# Side-chain changes in a minibinder against Cas2

The target was the CRISPR-associated endonuclease Cas2 from Slackia.

Target sequence: MGGALRCYLVCYDIADEKRLRKVHRIIKGYGIPWQYSFFFCRISRMDILQMKADLREAINGRDDQILVLDMGESLDDAVDSVDVLGRPLNKPDVDLVII

Starting binder sequence: SPEKEYFEEIAEELRELIERGDPDERKEEFRLFKALVKAVERQVKRHMKDEESAKEMIRILKVLFKIFEKAVEKGNKYEMIVLIEILFRIFREI

Predicted complex (target, then binder):
């Protein structure tokens, strides 16, 4: 279990340029960024825990938001697990007004 | 843009259905999310120049669709909302 690789989709919204650069540096340590605001990786469960810890230290909990979706051992093995770092995704407190 | 307005209208209708939580509306929730996925696919095909990145995005969209299906079956409102948010972020970046 702890050594098996899992697919994660990471989507981030960082309000400050300096913090964004740090977030990019952290995620590059775990994989190759796909697009500027989102990142796909295949890493172990131990690695994702470390990445989350590193990201938590880098972001501002009030202004920034990172969504981490656990997609399973392969892209065909979808799982229903999601984690949100930073501002919560609760109605009506934290929302994307544009949705 | 008309594409953005279409996405936002479908997303808002879907969010309202999810908030109601009516099991009889699960087919409609599925249909609306599929419409959002198709809107993102059109954006990918229209705007992403790198063919390999576009193909990989399409694969990821198919996985997001499967995850939404499971979330609907379980009535997991939180996960459904997060998936809409993910689609919007992808749509916006393309």
């Amino acid at each position: 279990m702890g050594g098996a690789l899992r697919c994660y989709l990471v989507c981030y919204d960082i309000a400050d340029e300096k913090r964004l650069r740090k977030v990019h540096r952290i995620i590059k340590g775990y994989g190759i960024p796909w697009q500027y605001s989102f990142f796909f990786c295949r890493i172990s469960r131990m690695d994702i825990l470390q990445m989350k810890a590193d990201l938590r230290e880098a972001i501002n909990g009030r202004d920034d938001q990172i969504l981490v979706l656990d997609m399973g051992e392969s892209l065909d093995d979808a799982v229903d697990s999601v984690d949100v770092l930073g501002r919560p995704l609760n109605k009506p407190d934290v929302d994307l007004v544009i949705i | 843009s008309p594409e953005k307005e279409y996405f936002e209208e479908i997303a808002e209708e879907l969010r309202e259905l999810i908030e109601r939580g009516d099991p009889d509306e699960r087919k409609e929730e599925f249909r609306l999310f599929k419409a959002l996925v198709k809107a993102v696919e059109r954006q990918v095909k229209r705007h992403m120049k790198d063919e390999e990145s576009a193909k990989e995005m399409i694969r990821i969209l198919k996985v997001l669709f499967k995850i939404f299906e499971k979330a609907v079956e379980k009535g997991n409102k939180y996960e459904m909302i997060v998936l809409i948010e993910i689609l919007f972020r992808i749509f916006r970046e393309i």

All structures and binding outcomes here are computed predictions, with no experimental measurements behind them.

## Trial 1: R15M, K74E, I90Y

In the starting binder, Arg15 lay near the similarly charged target Lys91, Lys74 formed a salt bridge with target Asp80, and Ile90 rested against target Phe38. With R15M, K74E and I90Y, predicted affinity decreased, and no reliable binding pose emerged. Glutamate facing an aspartate could have turned attraction into repulsion, though the larger tyrosine may also have fitted poorly.

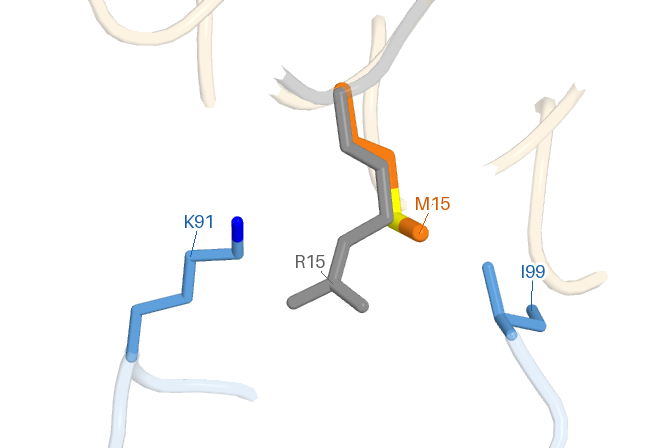
R15M laid onto the earlier pose near target Lys91 and Ile99, with the old side chain gray, the new one orange and target residues blue. Only one of the repeated predictions is pictured each time, with dashes for its possible hydrogen bonds; a bond that most other predictions lack is treated as absent in the text.

## Trial 2: R15I, L64R, R89K

R15I again replaced the arginine near target Lys91. Binder Leu64 grazed target Leu9 and Leu69, while binder Arg89 hydrogen-bonded to target Gln65 and the Cys11 backbone. The modelled interaction got weaker, leaving the binder's placement uncertain. One plausible cause was L64R, which put a charge beside nonpolar leucines.

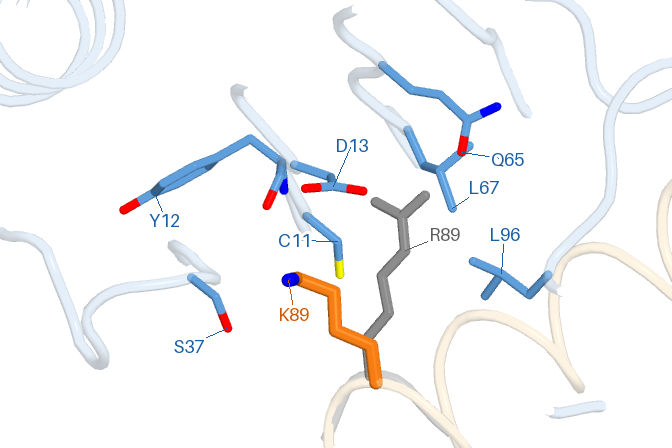
R89K laid onto the earlier pose, with target Cys11, Gln65 and Leu67.

## Trial 3: E8L, V63Y, E85L

Binder Glu8 had no consistent partner, Val63 touched target Met71 and Leu75, and Glu85 lay against target Leu67. Predicted affinity stayed about level. In a shifted pose, the new Tyr63 hydrogen-bonded to the backbone of target Met71 and Ser74, Leu85 kept the Leu67 contact, and Leu8 brushed target Leu96. Binder Tyr78 lost target Val82, so gains and losses may have cancelled. The starting binder remained the working design.

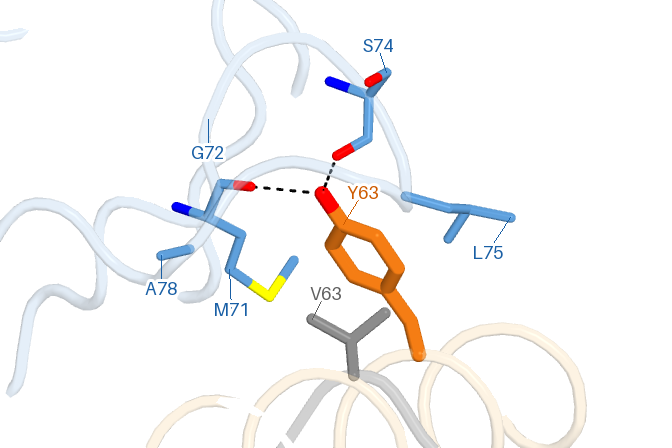
V63Y with target Met71, Ser74 and Leu75.

## Trial 4: I60F, R89I, E93S

Ile60, in binder helix 3, contacted target Trp34 and Phe40. In helix 4, Arg89 made its hydrogen bonds but sat near the positive target Arg87, and Glu93 hydrogen-bonded to target Ser37. Predicted affinity increased greatly, and this variant became the working design.

The binder repositioned, with Phe60 against target Leu9, Phe38 and Phe40, Ile89 against target Cys11 and Asp13, and Ser93 skimming target Tyr36 and Ser37. Binder Lys70 and Lys74 gained hydrogen bonds to the backbone of target Asp76 and Val79, respectively. Nonpolar side chains probably suited these largely hydrophobic strands, and removing charges may have made the surface easier to bury. No single change could be credited.

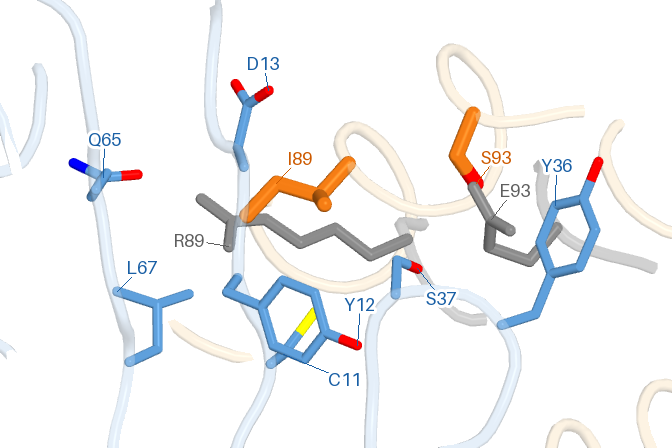
R89I and E93S with target Cys11, Asp13, Tyr36 and Ser37.

## Trial 5: E79F

Binder Glu79 now leaned on target Val79. After E79F, the modelled interaction became much weaker and had no dependable pose. A neighbouring valine evidently did not make this a hydrophobic pocket; the ring may have been too bulky or too nonpolar for the site.

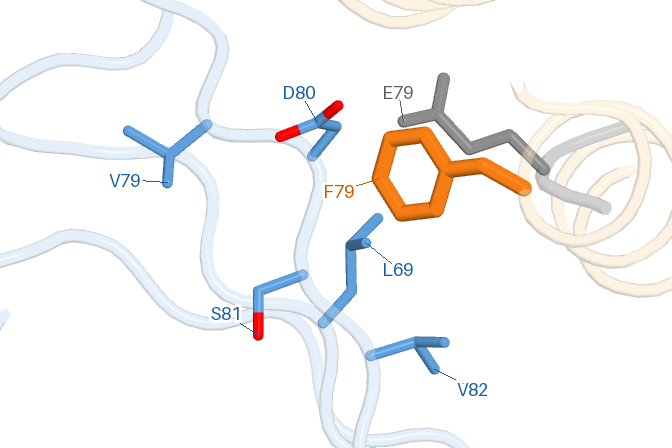
E79F with target Val79, Asp80 and Val82.

## Trial 6: R26K, K66E, I67V

Neither Arg26 nor Lys66 of the binder had a lasting target contact, whereas Ile67 met target Met71. The changes brought a large decrease in predicted affinity, and the complex could not be modelled with confidence. The shorter valine may have loosened packing, or the new glutamate may have been repelled by target Asp76 and Asp77.

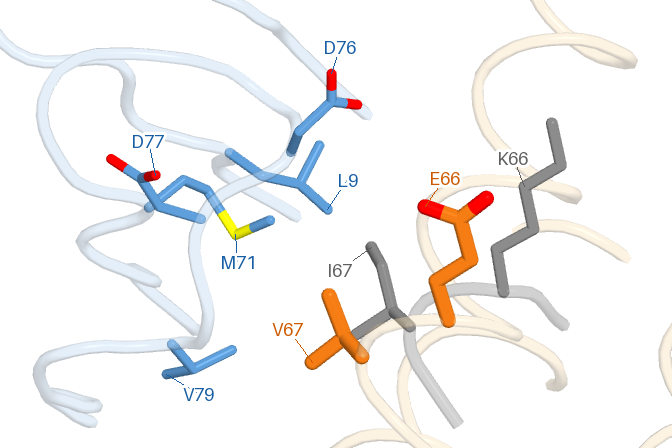
I67V and K66E with target Met71, Asp76 and Asp77.

## Trial 7: E56K, F60L, E85D

Binder Glu56 lightly touched target Gln35, Phe60 sat on target Leu9, Phe38 and Phe40, and Glu85 reached target Leu67 and Leu89. Predicted affinity decreased sharply. In an altered pose, Lys56 found no stable partner, Leu60 moved to target Met71, and Asp85 only grazed target Leu89. The backbone hydrogen bonds from binder Lys70 and Lys74 disappeared. Shortening positions 60 and 85 with no replacement packing from 56 may have left the interface underfilled.

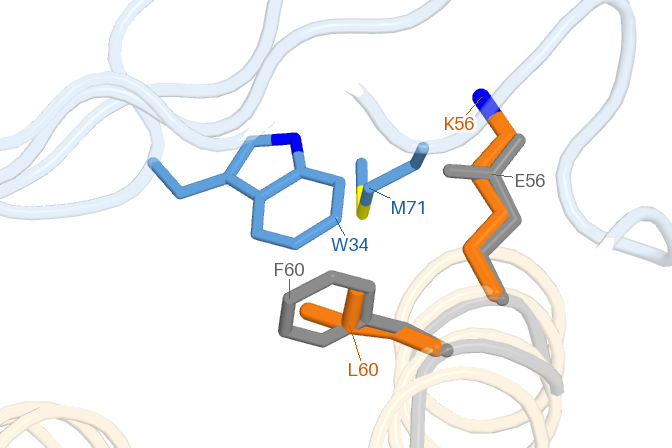
F60L and E56K with target Trp34 and Met71, the old binder laid onto the new pose.

## Trial 8: R15Q, I86D, I90T

Binder Arg15 was by now free of regular contacts, Ile86 nestled against target Cys11 and Leu69, and Ile90 brushed target Ser37. The modelled interaction got far weaker, with no trustworthy pose. I86D was the likeliest cause, since burying a carboxylate against nonpolar strands strips away its water without supplying a partner.

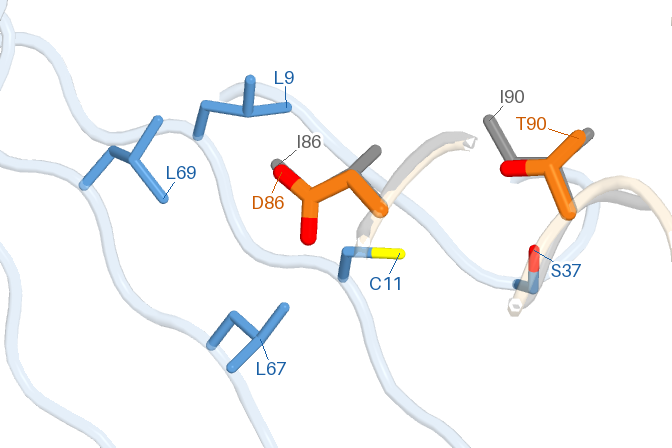
I86D and I90T laid onto the earlier pose, with target Cys11, Ser37 and Leu69.

## Trial 9: K66N

K66N replaced a binder lysine that had no persistent target contact. Predicted affinity was essentially unchanged, and the change was not kept. Asn66 also stayed unengaged, although binder Ser93 gained a hydrogen bond to target Ser37. The positive charge at 66 appeared dispensable in this pose.

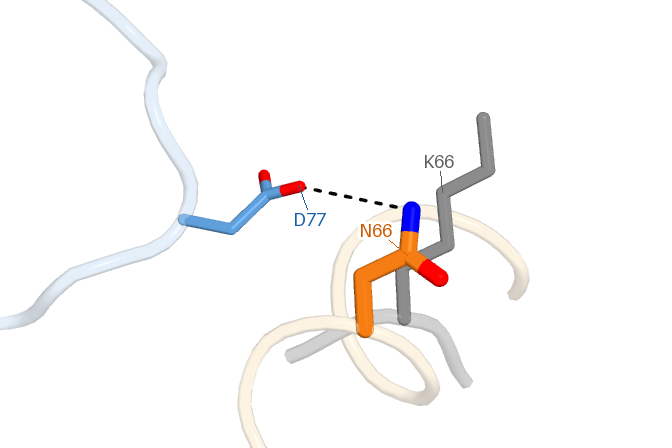
K66N with target Asp77.

## Trial 10: R15E, E85L, I86D

Binder Arg15 had no regular partner, Glu85 contacted target Leu67 and Leu89, and Ile86 covered target Cys11 and Leu69. Predicted affinity decreased steeply, and no convincing pose was found. E85L had been tolerated in trial 3, so suspicion again fell on the aspartate at 86. Both I86D variants also altered binder Arg15, however, so its role remained open.

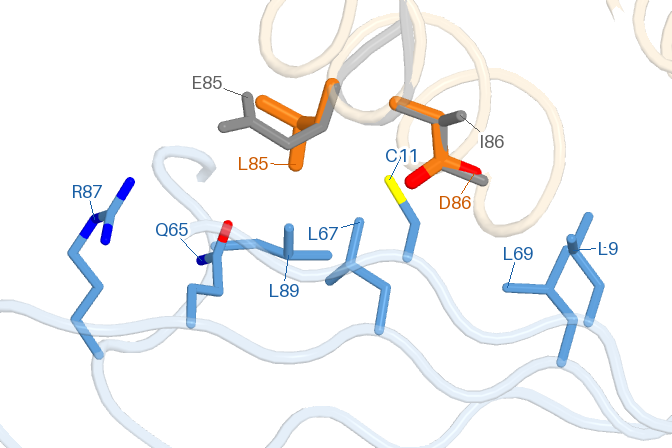
I86D and E85L laid onto the earlier pose, with target Cys11, Leu67, Leu69 and Leu89.

## Trial 11: K70R

Binder Lys70 hydrogen-bonded to the backbone of target Asp76, and K70R preserved its charge. The modelled interaction became much weaker. Arg70 kept that bond and added packing against the same aspartate, while binder Lys74 lost its bond to target Val79. These modest differences did not explain so large a drop.

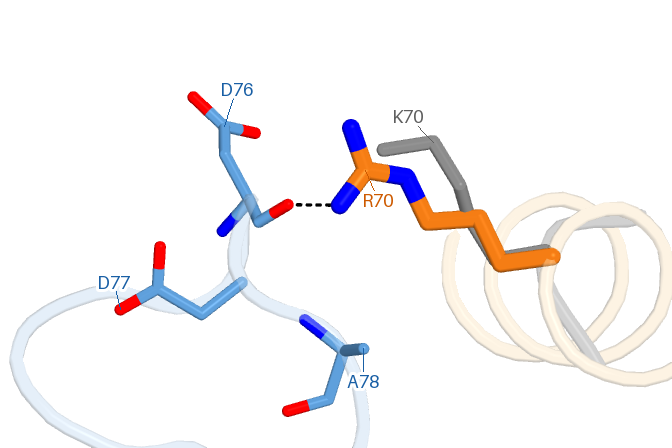
K70R with target Asp76, Asp77 and Ala78.

## Trial 12: I86M

Binder Ile86 lay against target Cys11 and Leu69. With I86M, predicted affinity increased, and the change joined the working design. Met86 retained those partners and reached target Leu67 as well, although binder Phe60 lost target Phe40. As the only change, methionine accounted for the gain, probably because its flexible, unbranched chain followed the hydrophobic surface more closely.

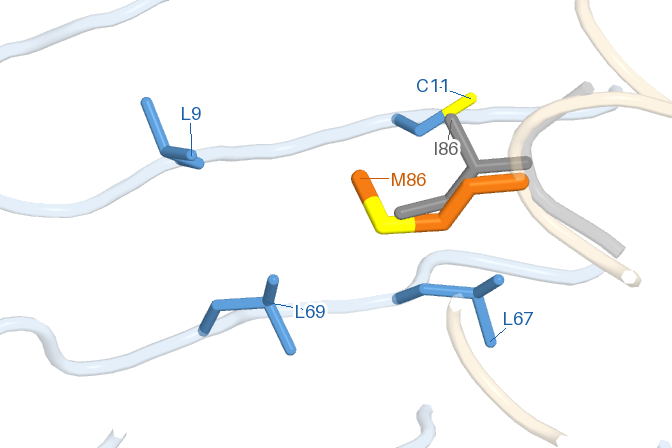
I86M with target Leu9, Cys11, Leu67 and Leu69.

## Trial 13: F30V, M57L, E79N

Binder Phe30 made no sustained target contact, Met57 touched target Tyr36 and Phe38, and Glu79 touched target Val79. A large decrease in predicted affinity followed. The pose moved, Leu57 kept only the tyrosine, and Asn79 turned to target Leu69 and the Asp70 backbone. Binder Met48 lost target Tyr36, and Lys70 and Lys74 lost their backbone bonds. New packing on target Trp34 apparently did not compensate, and shrinking Phe30 may also have disturbed the binder's fold.

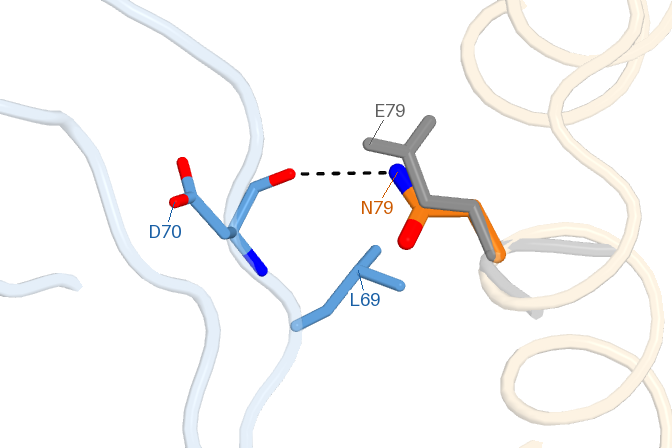
E79N with target Leu69 and Asp70, the old binder laid onto the new pose.

## Trial 14: E56L, I67K, S93L

Binder Glu56 skimmed target Gln35, Ile67 rested on target Met71, and Ser93 just reached target Tyr36 and Ser37. The modelled interaction got substantially weaker, and the binding pose was unresolved. Lysine at 67 would have brought a charge to a nonpolar contact, while leucine at 93 may have crowded the target loop.

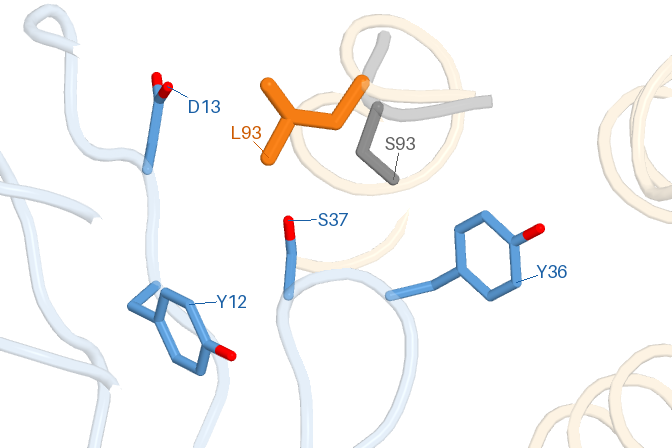
S93L laid onto the earlier pose, with target Tyr36 and Ser37.

## Trial 15: E8D, E79Q, R92A

Binder Glu8 was unengaged, Glu79 contacted target Val79, and Arg92 formed a salt bridge with target Asp13 while lying near target Arg87. Predicted affinity decreased markedly. In a shifted pose, Gln79 added a hydrogen bond to the target Val79 backbone, but Asp8 and Ala92 had no steady partners, and binder Ile89 also left target Asp13. Losing the salt bridge was a plausible cause, though every replacement of binder Glu79 had also accompanied a decline.

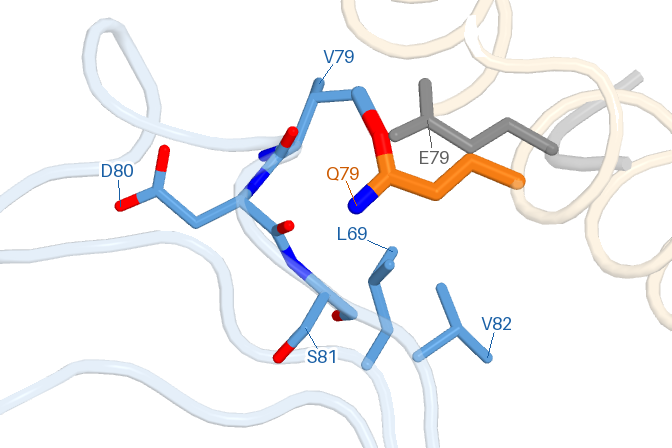
E79Q with target Val79, Asp80 and Val82.

## Trial 16: I94L

Ile94, the binder's last residue, had no consistent target contact. I94L left the modelled interaction about as strong as before and was not carried forward. Leu94 did reach target Tyr36, but a contact at a potentially mobile chain end may have been worth little.

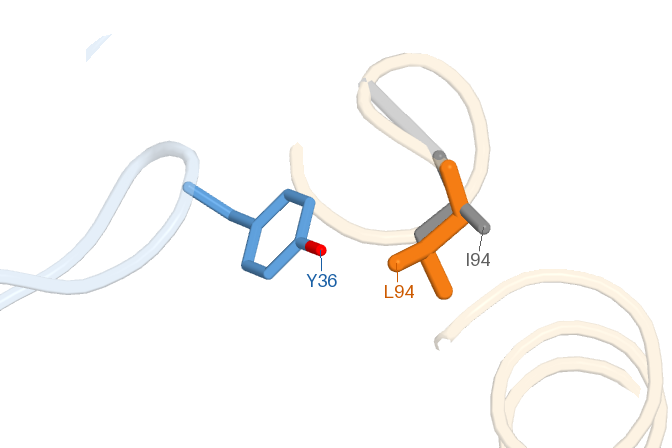
I94L with target Tyr36.

## Trial 17: A11M, E12H, M86F

Ala11 and Glu12, in binder helix 1, lacked stable target contacts, while Met86 spanned target Cys11, Leu67 and Leu69. Predicted affinity decreased greatly, with no reliable placement of the binder. A rigid ring may not have fitted where methionine could bend, although the helix 1 changes could have contributed.

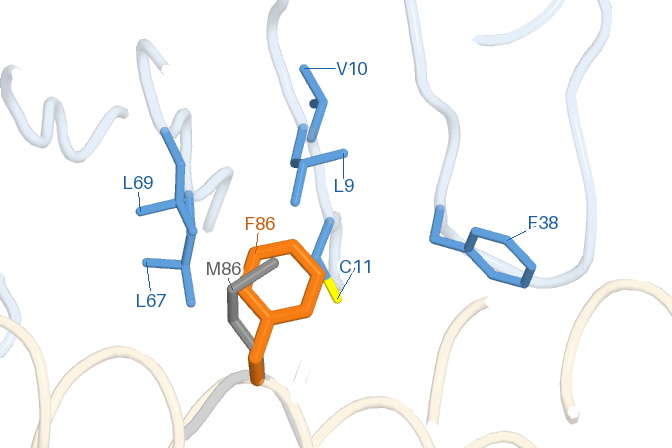
M86F laid onto the earlier pose, with target Cys11, Leu67 and Leu69.

## Trial 18: E19R, E56F, F60L

Binder Glu19 had no regular partner, Glu56 grazed target Gln35, and Phe60 contacted target Leu9 and Phe38. The modelled interaction got stronger, and these changes entered the working design.

In a new pose, Arg19 hydrogen-bonded to the target Asp93 backbone and lay against target Leu96. Phe56 met target Phe40 and Leu75, and Leu60 fitted against target Leu9, Phe40 and Met71. Binder Arg59 gained a salt bridge with target Asp76, while Lys70 and Lys74 gave up their earlier backbone bonds. F60L had been part of a large predicted loss in trial 7, so its value probably depended on its neighbours: here a ring at 56 may have complemented the smaller leucine.

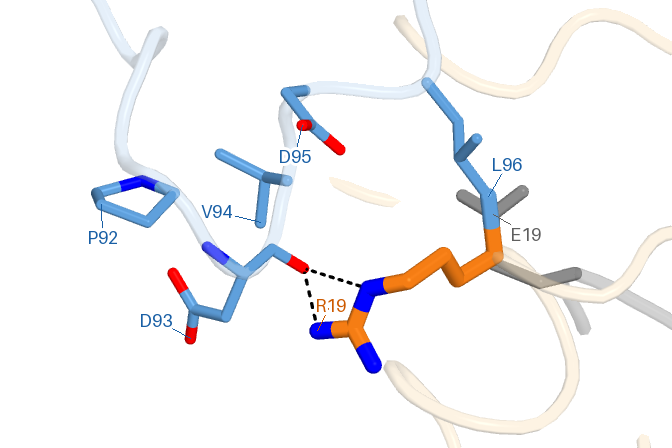
E19R with target Asp93, Val94 and Leu96.

## The final design

The trial 18 variant was the best overall, with a confidently modelled interface and far higher predicted affinity than the start. It carried E19R, E56F, I60L, I86M, R89I and E93S.

Final binder sequence: SPEKEYFEEIAEELRELIRRGDPDERKEEFRLFKALVKAVERQVKRHMKDEESAKFMIRLLKVLFKIFEKAVEKGNKYEMIVLIEMLFIIFRSI

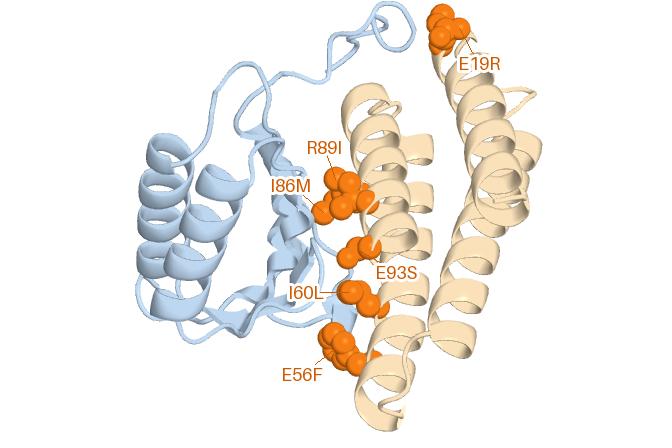
The final complex, with the target pale blue, the binder pale orange and side chains that differ from the start as orange spheres.

## What this target wants from a binder

The predictions favored hydrophobic coverage of the target's strands by binder helices 3 and 4. In helix 4, flexible Met86 spread over target Leu9, Cys11, Leu67 and Leu69, the only gain traced to a single change. Nonpolar Val82, Ile89 and Ile90 flanked it, and Tyr78 covered target Val82, Val84 and Leu89. In helix 3, aromatic Phe56 with aliphatic Leu60 and Val63 covered target Phe40, Met71 and Leu75, supported by Met57, Leu64 and Ile67.

Around this core, the predictions favored polar partners: binder Arg59 for target Asp76, Arg92 for target Asp13, Arg19 for the target Asp93 backbone, and a small Ser93 for target Ser37. None of these was tested alone.

In the binder, the predictions argued most directly against phenylalanine at 79 and arginine at 70. Combined changes also cautioned against positive charges at 64 or 67, aspartate or phenylalanine at 86, and removing Arg92. Added contacts alone did not ensure higher predicted affinity, so each side chain had to be judged together with its neighbours and the resulting pose.